# Side-chain replacements in a minibinder against ChaB

Target, the ChaB protein from Actinokineospora (possibly a single domain of it): MPRPTSPKTLSQTHELVMSFRPAYTAPPADWKAFREKAARLYTEIADIDRHHHHEAMAWASSEREKAAEIGRAMREARAVEAK

Starting binder, 84 residues: QSRDAVSEALLEKINDRFGKVFRRRVESPEDIRKFDRFEDALRGRDRPALIEALRALARRFAGSEPMRRAAADAFRDLGAPDEA

Structure prediction before any mutation:
């Protein structure tokens, strides 16, 4: 099945997010950017797929939290290197 | 050095045999969460977390012989007993 260009459902949004999920070996910056992009996509679909609004917003929040965790870890790693 | 360090080659083998196959079978939000935990464990080179993530996936796909076999192979590669 061809990948949708513009998702219309939460399910299609999950597929899109999985399609650009980086390799597990990708640098932390790439993972943080992925999580941030995923959060934006889930936020956008929340107003399109209204039957799944709250679930989409929960996914957006979860991805945002994961991005913040990565950002914190990166700042801690840089602080150790700076000493 | 850790006695149980997980080599990069072993992590790639587990990802090739199980991770990439599972990624194609992700159907539900719970599957995505399990996959995320599995990849977090790979990324962290965390043997106990990886074993736990594989156990959860093996239970999730208990009705699928190919997935059970892939999980069993991964457990064997990690030097862990296959736990039902």
């Amino acid at each position: 099945m061809p990948r949708p260009t513009s998702p219309k459902t939460l399910s299609q949004t999950h597929e899109l997010v999985m399609s650009f999920r980086p390799a597990y070996t990708a640098p932390p910056a790439d993972w943080k950017a992925f999580r941030e992009k995923a959060a934006r996509l889930y936020t956008e679909i929340a107003d399109i797929d209204r039957h799944h609004h709250h679930e989409a917003m929960a996914w957006a929040s979860s991805e945002r939290e994961k991005a913040a965790e990565i950002g914190r870890a990166m700042r801690e790693a840089r602080a150790v290197e700076a000493k | 050095q850790s006695r149980d360090a997980v080599s990069e080659a072993l992590l790639e083998k587990i990802n090739d045999r199980f991770g990439k196959v599972f990624r194609r079978r992700v159907e539900s939000p719970e599957d995505i969460r399990k996959f995320d935990r599995f990849e977090d464990a790979l990324r962290g080179r965390d043997r106990p977390a990886l074993i736990e993530a594989l156990r959860a996936l093996a239970r999730r796909f208990a009705g699928s012989e190919p997935m059970r076999r892939a999980a069993a192979d991964a457990f064997r590669d990690l030097g862990a007993p296959d736990e039902a």

The site comprised a helical stretch of the target bearing His14 and Met18, the following loop with Arg21 and Tyr24, and further helical residues including Trp31, Arg35, Trp59 and Lys66. The binder faced it with its first two helices. All structures and changes in binding described here were computed, not measured. Each design was made from, and compared with, the best one so far, called the baseline.

Design 1. Ile32→Gln with Asp36→Tyr likely disfavored complex formation, by a large margin. In the binder's second helix, Ile32 had rested against the target's His14, Met18 and Trp59, while Asp36 formed salt bridges with the target's Arg21, Arg35 and Lys66. No reliable binding arrangement emerged. Putting a polar amide in a hydrophobic contact and removing an acid from a basic cluster could each have been responsible.

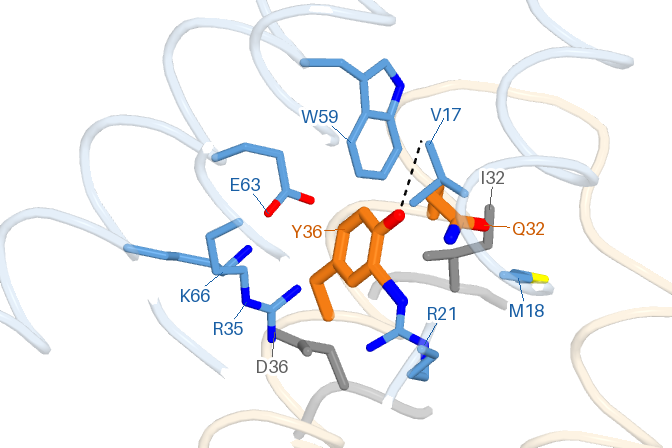
Ile32→Gln and Asp36→Tyr near target Met18, Arg21, Arg35, Trp59 and Lys66, with old side chains gray, new ones orange and target residues blue. These views use one predicted model apiece and draw its polar contacts as dashes; the discussion ignores those that don't recur across predictions.

Design 2. The variant carrying Asn15→Phe and Glu27→Arg was predicted to bind the target far worse. Asn15, in the binder's first helix, had lain against the target's Tyr24; Glu27, in the binder's connecting loop, had no steady partner. The complex could not be modelled with confidence, and this pair alone did not reveal which replacement was at fault.

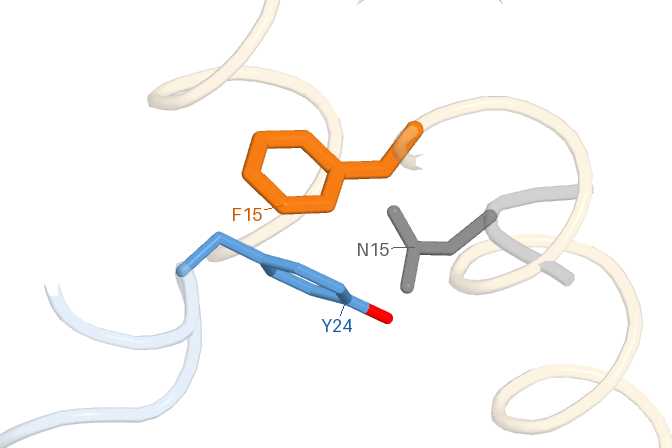
Asn15→Phe beside target Tyr24.

Design 3. The predicted effect of Leu11→Ala with Pro29→Gly was stronger binding. Binder position 11, in the first helix, only grazed the target's Tyr24 before and after. At the start of the second helix, Pro29 had pressed on the target's Trp59, whereas glycine merely brushed Trp59 and His14. Binder Arg43 also lost its contact with target Trp31. These contacts did not explain the gain. Both replacements entered the baseline.

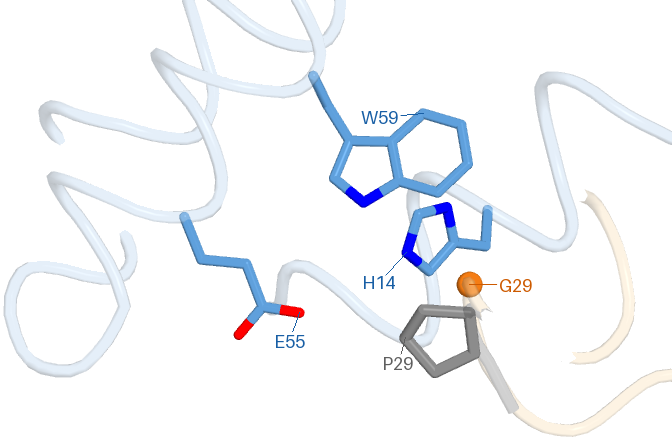
Pro29→Gly near target His14, Glu55 and Trp59.

Design 4. With Glu39→Arg, the interface was expected to be far poorer than the baseline's. Glu39, in the binder's second helix, had formed a salt bridge with the target's Arg21 and leaned on its Tyr24. The variant found no dependable placement, presumably because the reversal took away Arg21's acidic partner and set a second positive charge beside it.

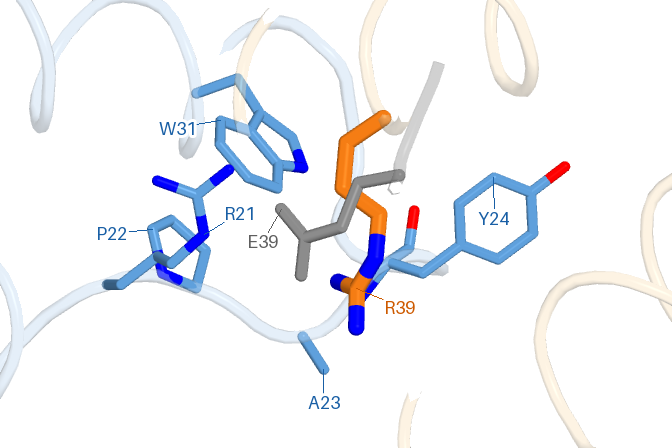
Glu39→Arg among target Arg21, Tyr24 and Trp31.

Design 5. Glu12→Gly with Phe35→His likely disfavored complex formation strongly. Binder Glu12, in the first helix, had made a backbone hydrogen bond with target Tyr24, and binder Phe35, in the second, had covered target Met18 and Arg21. The binder now docked differently, with Gly12 just reaching the target's Trp59 and His35 its Lys66. Glycine may have loosened the helix, or the more polar histidine may have suited Met18 poorly.

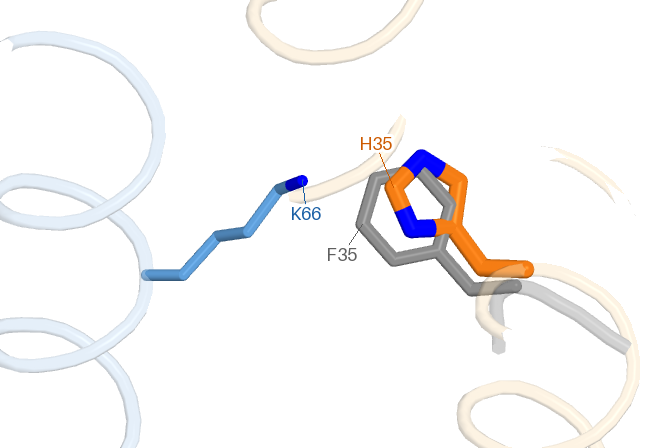
Phe35→His near target Lys66, with the baseline binder overlaid on the variant's pose.

Design 6. The Arg33→Gly variant was predicted to bind about as well as the baseline. Arg33, in the binder's second helix, had lain on the target's Trp59, which glycine hardly reached. Elsewhere, binder Arg23 traded its packing on target Met18 for a hydrogen bond to the backbone of target Arg21, and binder Arg43 regained target Trp31. The side chain at 33 thus seemed dispensable, although the baseline kept it.

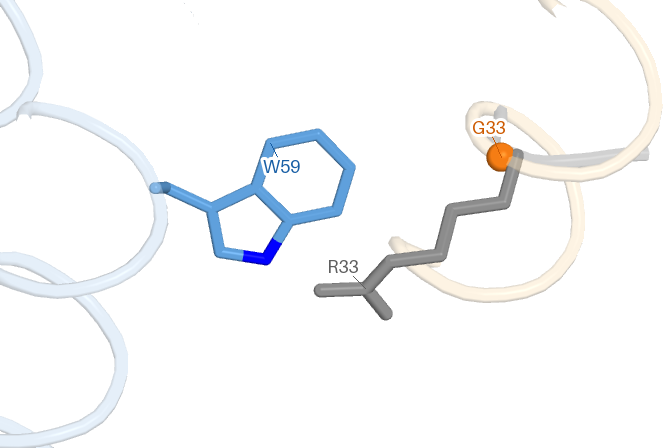
Arg33→Gly beside target Trp59.

Design 7. The expected effect of Asn15→Leu with Phe35→Ser was much weaker binding. No credible complex remained to show whether leucine could take over the contact between binder Asn15 and target Tyr24. Serine was probably too small and polar to cover the target's Met18 and Arg21. That reading agreed with design 5, although neither design changed binder Phe35 alone.

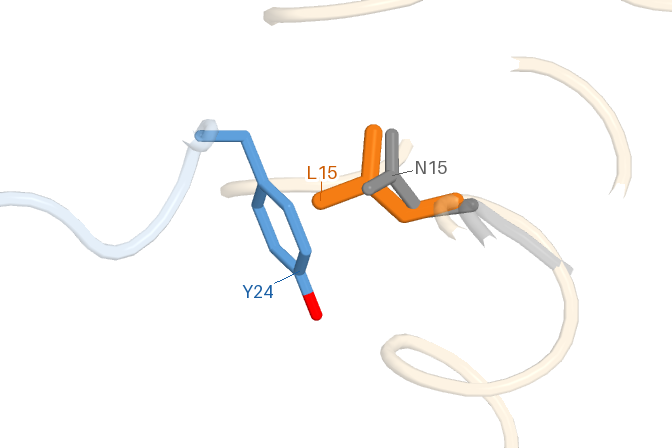
Asn15→Leu beside target Tyr24, overlaid on the baseline pose.

Design 8. With Asp36→Asn, the predicted interface fell far below the baseline's. The binder's salt bridges to target Arg21, Arg35 and Lys66 gave way to a hydrogen bond with Arg21 alone. Asparagine is nearly the same size as aspartate but neutral, so this replacement pointed to the negative charge as what the basic cluster required.

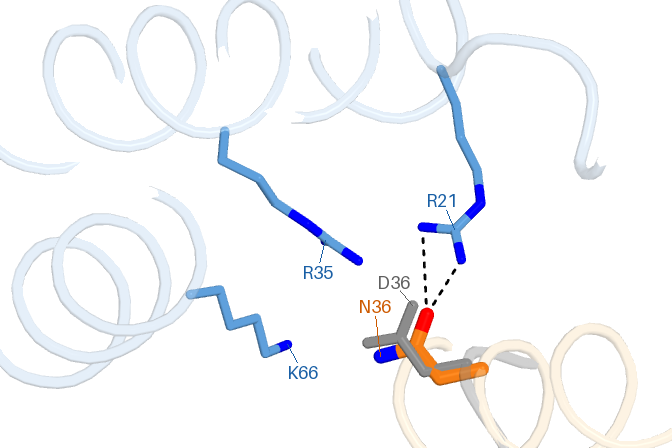
Asp36→Asn facing target Arg21, Arg35 and Lys66.

Design 9. Asn15→Phe, this time alone, likely favored complex formation. Where asparagine had touched only the target's Tyr24, phenylalanine packed against both Ala23 and Tyr24, plausibly giving that loop a broader hydrophobic partner. Binder Glu27 gained a backbone hydrogen bond with target Ser11, and binder Arg23 no longer sat close to the like charge of target Arg21, although binder Asp36 lost its bridge to target Arg35. Phe15 joined the baseline. In hindsight, Glu27→Arg was the probable liability in design 2, though that design had a different background.

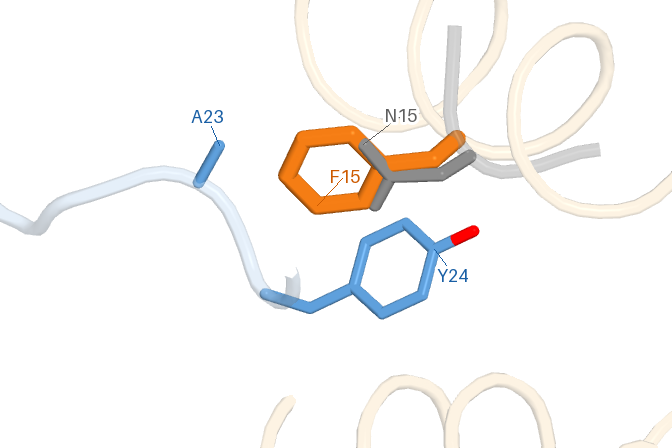
Asn15→Phe against target Ala23 and Tyr24.

Design 10. The variant with Phe22→Arg and Arg43→Gln was predicted to bind far worse. In the binder's first helix, Arg22 kept phenylalanine's contact with target Met18 but brought a positive charge near target Arg21. In the second helix, Arg43 had packed against target Tyr24 and hydrogen-bonded to its backbone, whereas glutamine scarcely met it. Binder Phe35 also lost target Arg21, and binder Glu39 shifted its packing from Tyr24 to Arg21. Repulsion and a looser hold on Tyr24 may both have contributed.

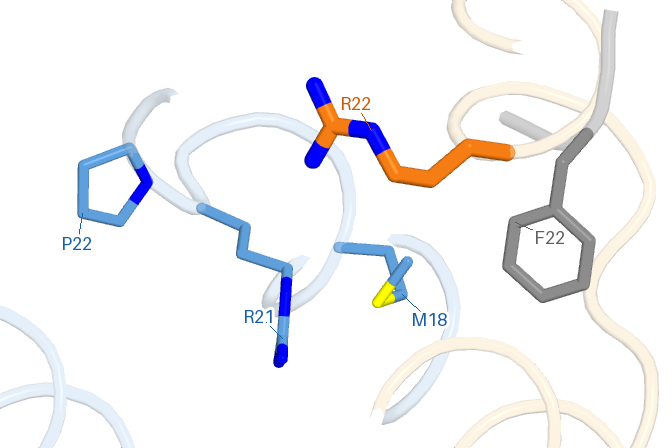
Phe22→Arg near target Met18, Arg21 and Pro22.

Design 11. The computed effect of Val26→Ile with Ser28→Arg was weaker binding. Both positions lay in the binder's loop, and their contacts persisted: 26 rested on target Met18 and 28 skimmed target His14. Binder Asp36 recovered its bridge to target Arg35, but binder Gly29 lost a backbone hydrogen bond that it made with His14 in the baseline. The bulkier side chains may have nudged the loop out of position.

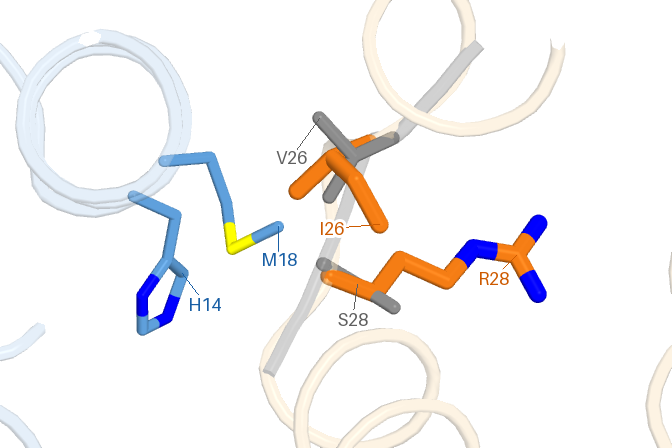
Val26→Ile and Ser28→Arg near target His14 and Met18.

Design 12. With Val26→Gln and Gly29→Ala, the interface was expected to be much worse than the baseline's. No trustworthy arrangement was found. Glutamine put a polar group where binder Val26 had met target Met18, and alanine added a methyl group where the backbone of binder Gly29 bonded to target His14. Either could have disturbed this close approach.

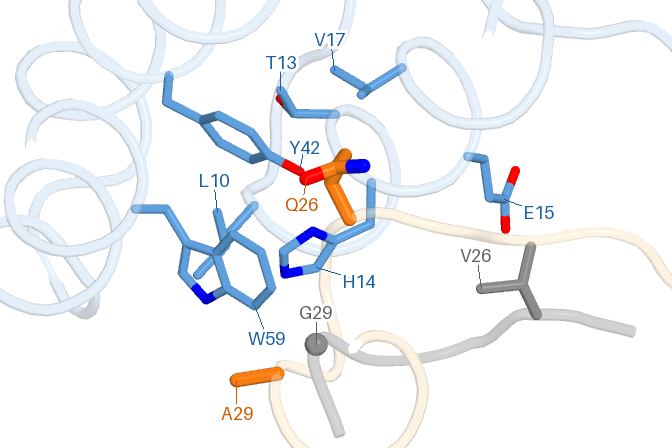
Val26→Gln and Gly29→Ala near target His14, Glu15 and Trp59, overlaid on the baseline pose.

Design 13. Phe15→Trp with Glu39→Tyr likely disfavored complex formation heavily. The binder could no longer be placed with confidence. Tryptophan may have been too large for phenylalanine's place on target Ala23 and Tyr24. However, tyrosine also removed the acid that paired with target Arg21, which, judging from design 4, might have been enough.

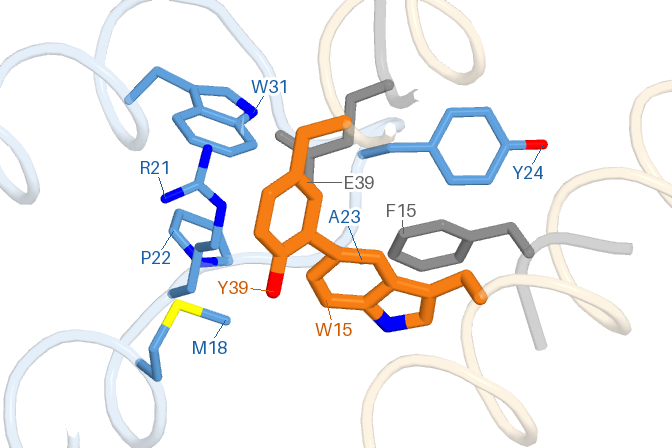
Phe15→Trp and Glu39→Tyr around target Arg21, Ala23 and Tyr24.

Design 14. The variant with Arg33→Met and Leu42→Ala was predicted to bind much worse. Methionine preserved the contact with target Trp59. Further along the binder's second helix, Ala42 still touched target Tyr24 and added a backbone hydrogen bond with it. The neighbors shifted, however: binder Phe15 lost target Ala23, binder Glu39 lost Tyr24, and binder Glu12 exchanged its hydrogen bond for packing on target Tyr24 and Thr25. Since position 33 had tolerated glycine, the loss of leucine's bulk was the likelier cause.

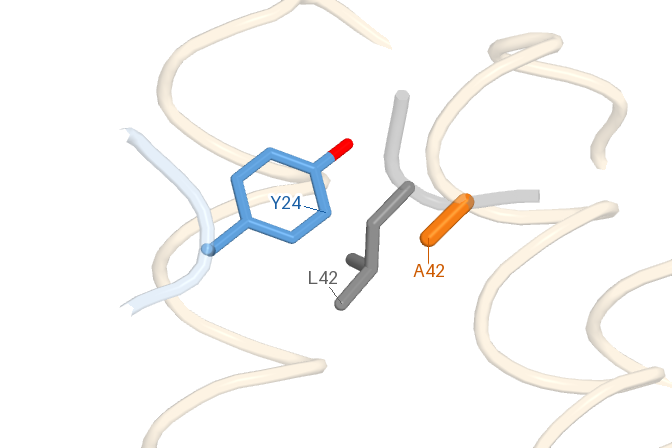
Leu42→Ala beside target Tyr24.

Design 15. The predicted effect of Glu27→Pro with Ile32→Gln was far weaker binding. No convincing complex formed in the model. Proline restricts the backbone and lacks an amide hydrogen, so it may have upset the bond between binder position 27 and target Ser11. Glutamine, as in design 1, replaced a hydrophobic side chain lying against target His14 and Trp59. The two effects could not be separated.

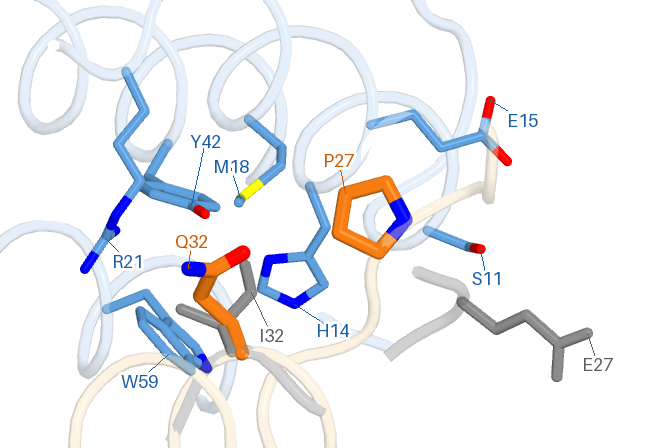
Glu27→Pro and Ile32→Gln near target Ser11, His14, Met18 and Trp59, overlaid on the baseline pose.

Design 16. With Glu12→Ile and Phe22→Ile, the computed interface was far inferior to the baseline's. Binder Glu12 had made a backbone hydrogen bond with target Tyr24, and binder Phe22 had rested on target Met18; the variant had no well-defined placement. Isoleucine's branching near the backbone may have suited the first helix poorly, or its shorter reach may have left Met18 less covered.

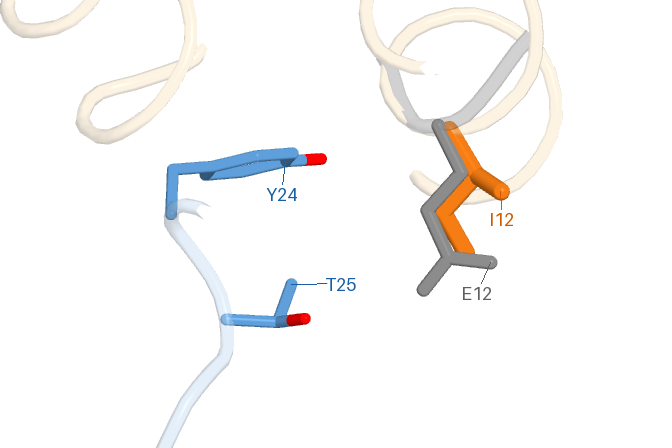
Glu12→Ile near target Tyr24 and Thr25, overlaid on the baseline pose.

Design 17. Glu12→Asp with Glu39→His likely disfavored complex formation, again by a wide margin. The docking was too uncertain to assign contacts. Aspartate kept the charge at binder position 12 but is a poorer helix former. Histidine, being mostly neutral, was unlikely to sustain the salt bridge to target Arg21. Like arginine and tyrosine before it, it left binder position 39 without an acid.

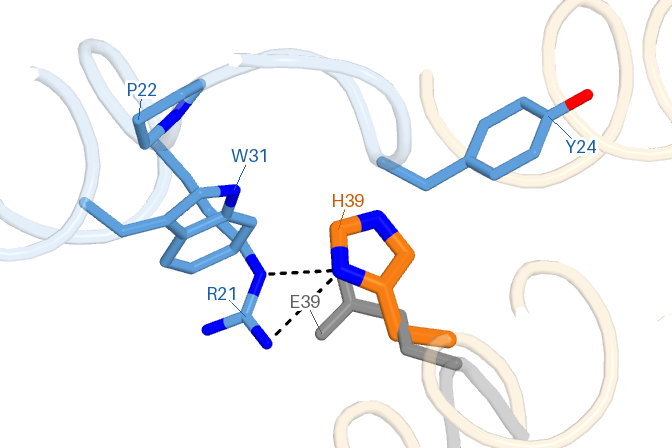
Glu39→His among target Arg21, Tyr24 and Trp31.

Design 18. The Arg23→Asn variant was predicted to bind far worse. Arg23, in the binder's first helix, had packed on target Met18 and hydrogen-bonded to the backbone of target Met18 and Arg21. Asparagine made only faint contact with Met18. Binder Val26 also lost Met18, and the backbone bonds from binder Glu12 to target Tyr24 and binder Gly29 to target His14 disappeared. Arginine's long reach and hydrogen-bond donors apparently steadied much of the interface.

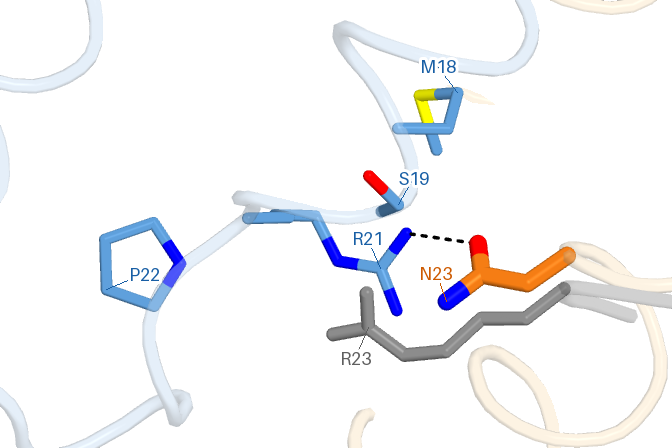
Arg23→Asn near target Met18, Ser19 and Arg21.

Design 19. The expected effect of Ile32→Val with Asp36→Glu was stronger binding. Valine kept the contacts with target His14 and Trp59 and added Met18. Glutamate bridged to target Arg35 as well as Arg21 and Lys66, despite approaching the like charge of target Glu63. Binder Val26 also gained target His14. Each replacement preserved its position's chemistry while adjusting its size, which probably improved the fit, though neither was tested alone. Both were kept.

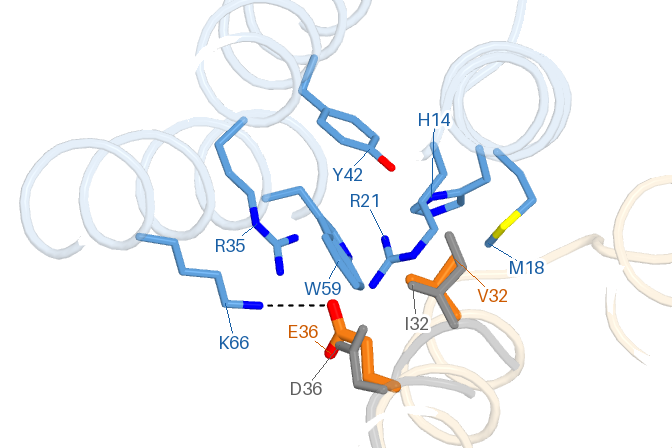
Ile32→Val and Asp36→Glu among target His14, Met18, Arg21, Arg35, Trp59 and Lys66.

Design 19 was the best overall, combining Leu11→Ala, Asn15→Phe, Pro29→Gly, Ile32→Val and Asp36→Glu. Its interface was modelled with confidence, and it was predicted to bind far better than the starting binder.

Final sequence: QSRDAVSEALAEKIFDRFGKVFRRRVESGEDVRKFERFEDALRGRDRPALIEALRALARRFAGSEPMRRAAADAFRDLGAPDEA

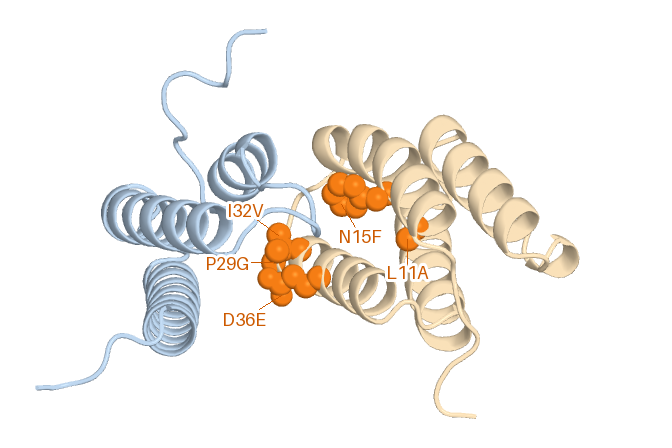
The final complex, with the target pale blue, the binder pale orange and side chains that differ from the start shown as orange spheres.

Against this target, the predictions favored acids at binder positions 36 and 39, facing the target's basic cluster of Arg21, Arg35 and Lys66. They also favored arginine at binder position 23, long enough to bond to the target's backbone at Met18 and Arg21. At the target's Ala23 and Tyr24, phenylalanine was preferred to asparagine at binder position 15. These preferences had the firmest support, because each position was changed on its own.

Paired replacements suggested the rest. The target's His14, Met18 and Trp59 patch was best served by binder phenylalanines at 22 and 35, compact valines at 26 and 32, and glycine at 29. The best design also kept binder Glu12, Leu42 and Arg43 around target Tyr24, and binder Glu27 beside target Ser11, whereas binder position 33 appeared tolerant. The predictions argued against neutralizing either acid at 36 or 39, adding positive charge beside target Arg21, shortening binder Arg23, putting polar side chains into the hydrophobic patch, and crowding the binder's loop.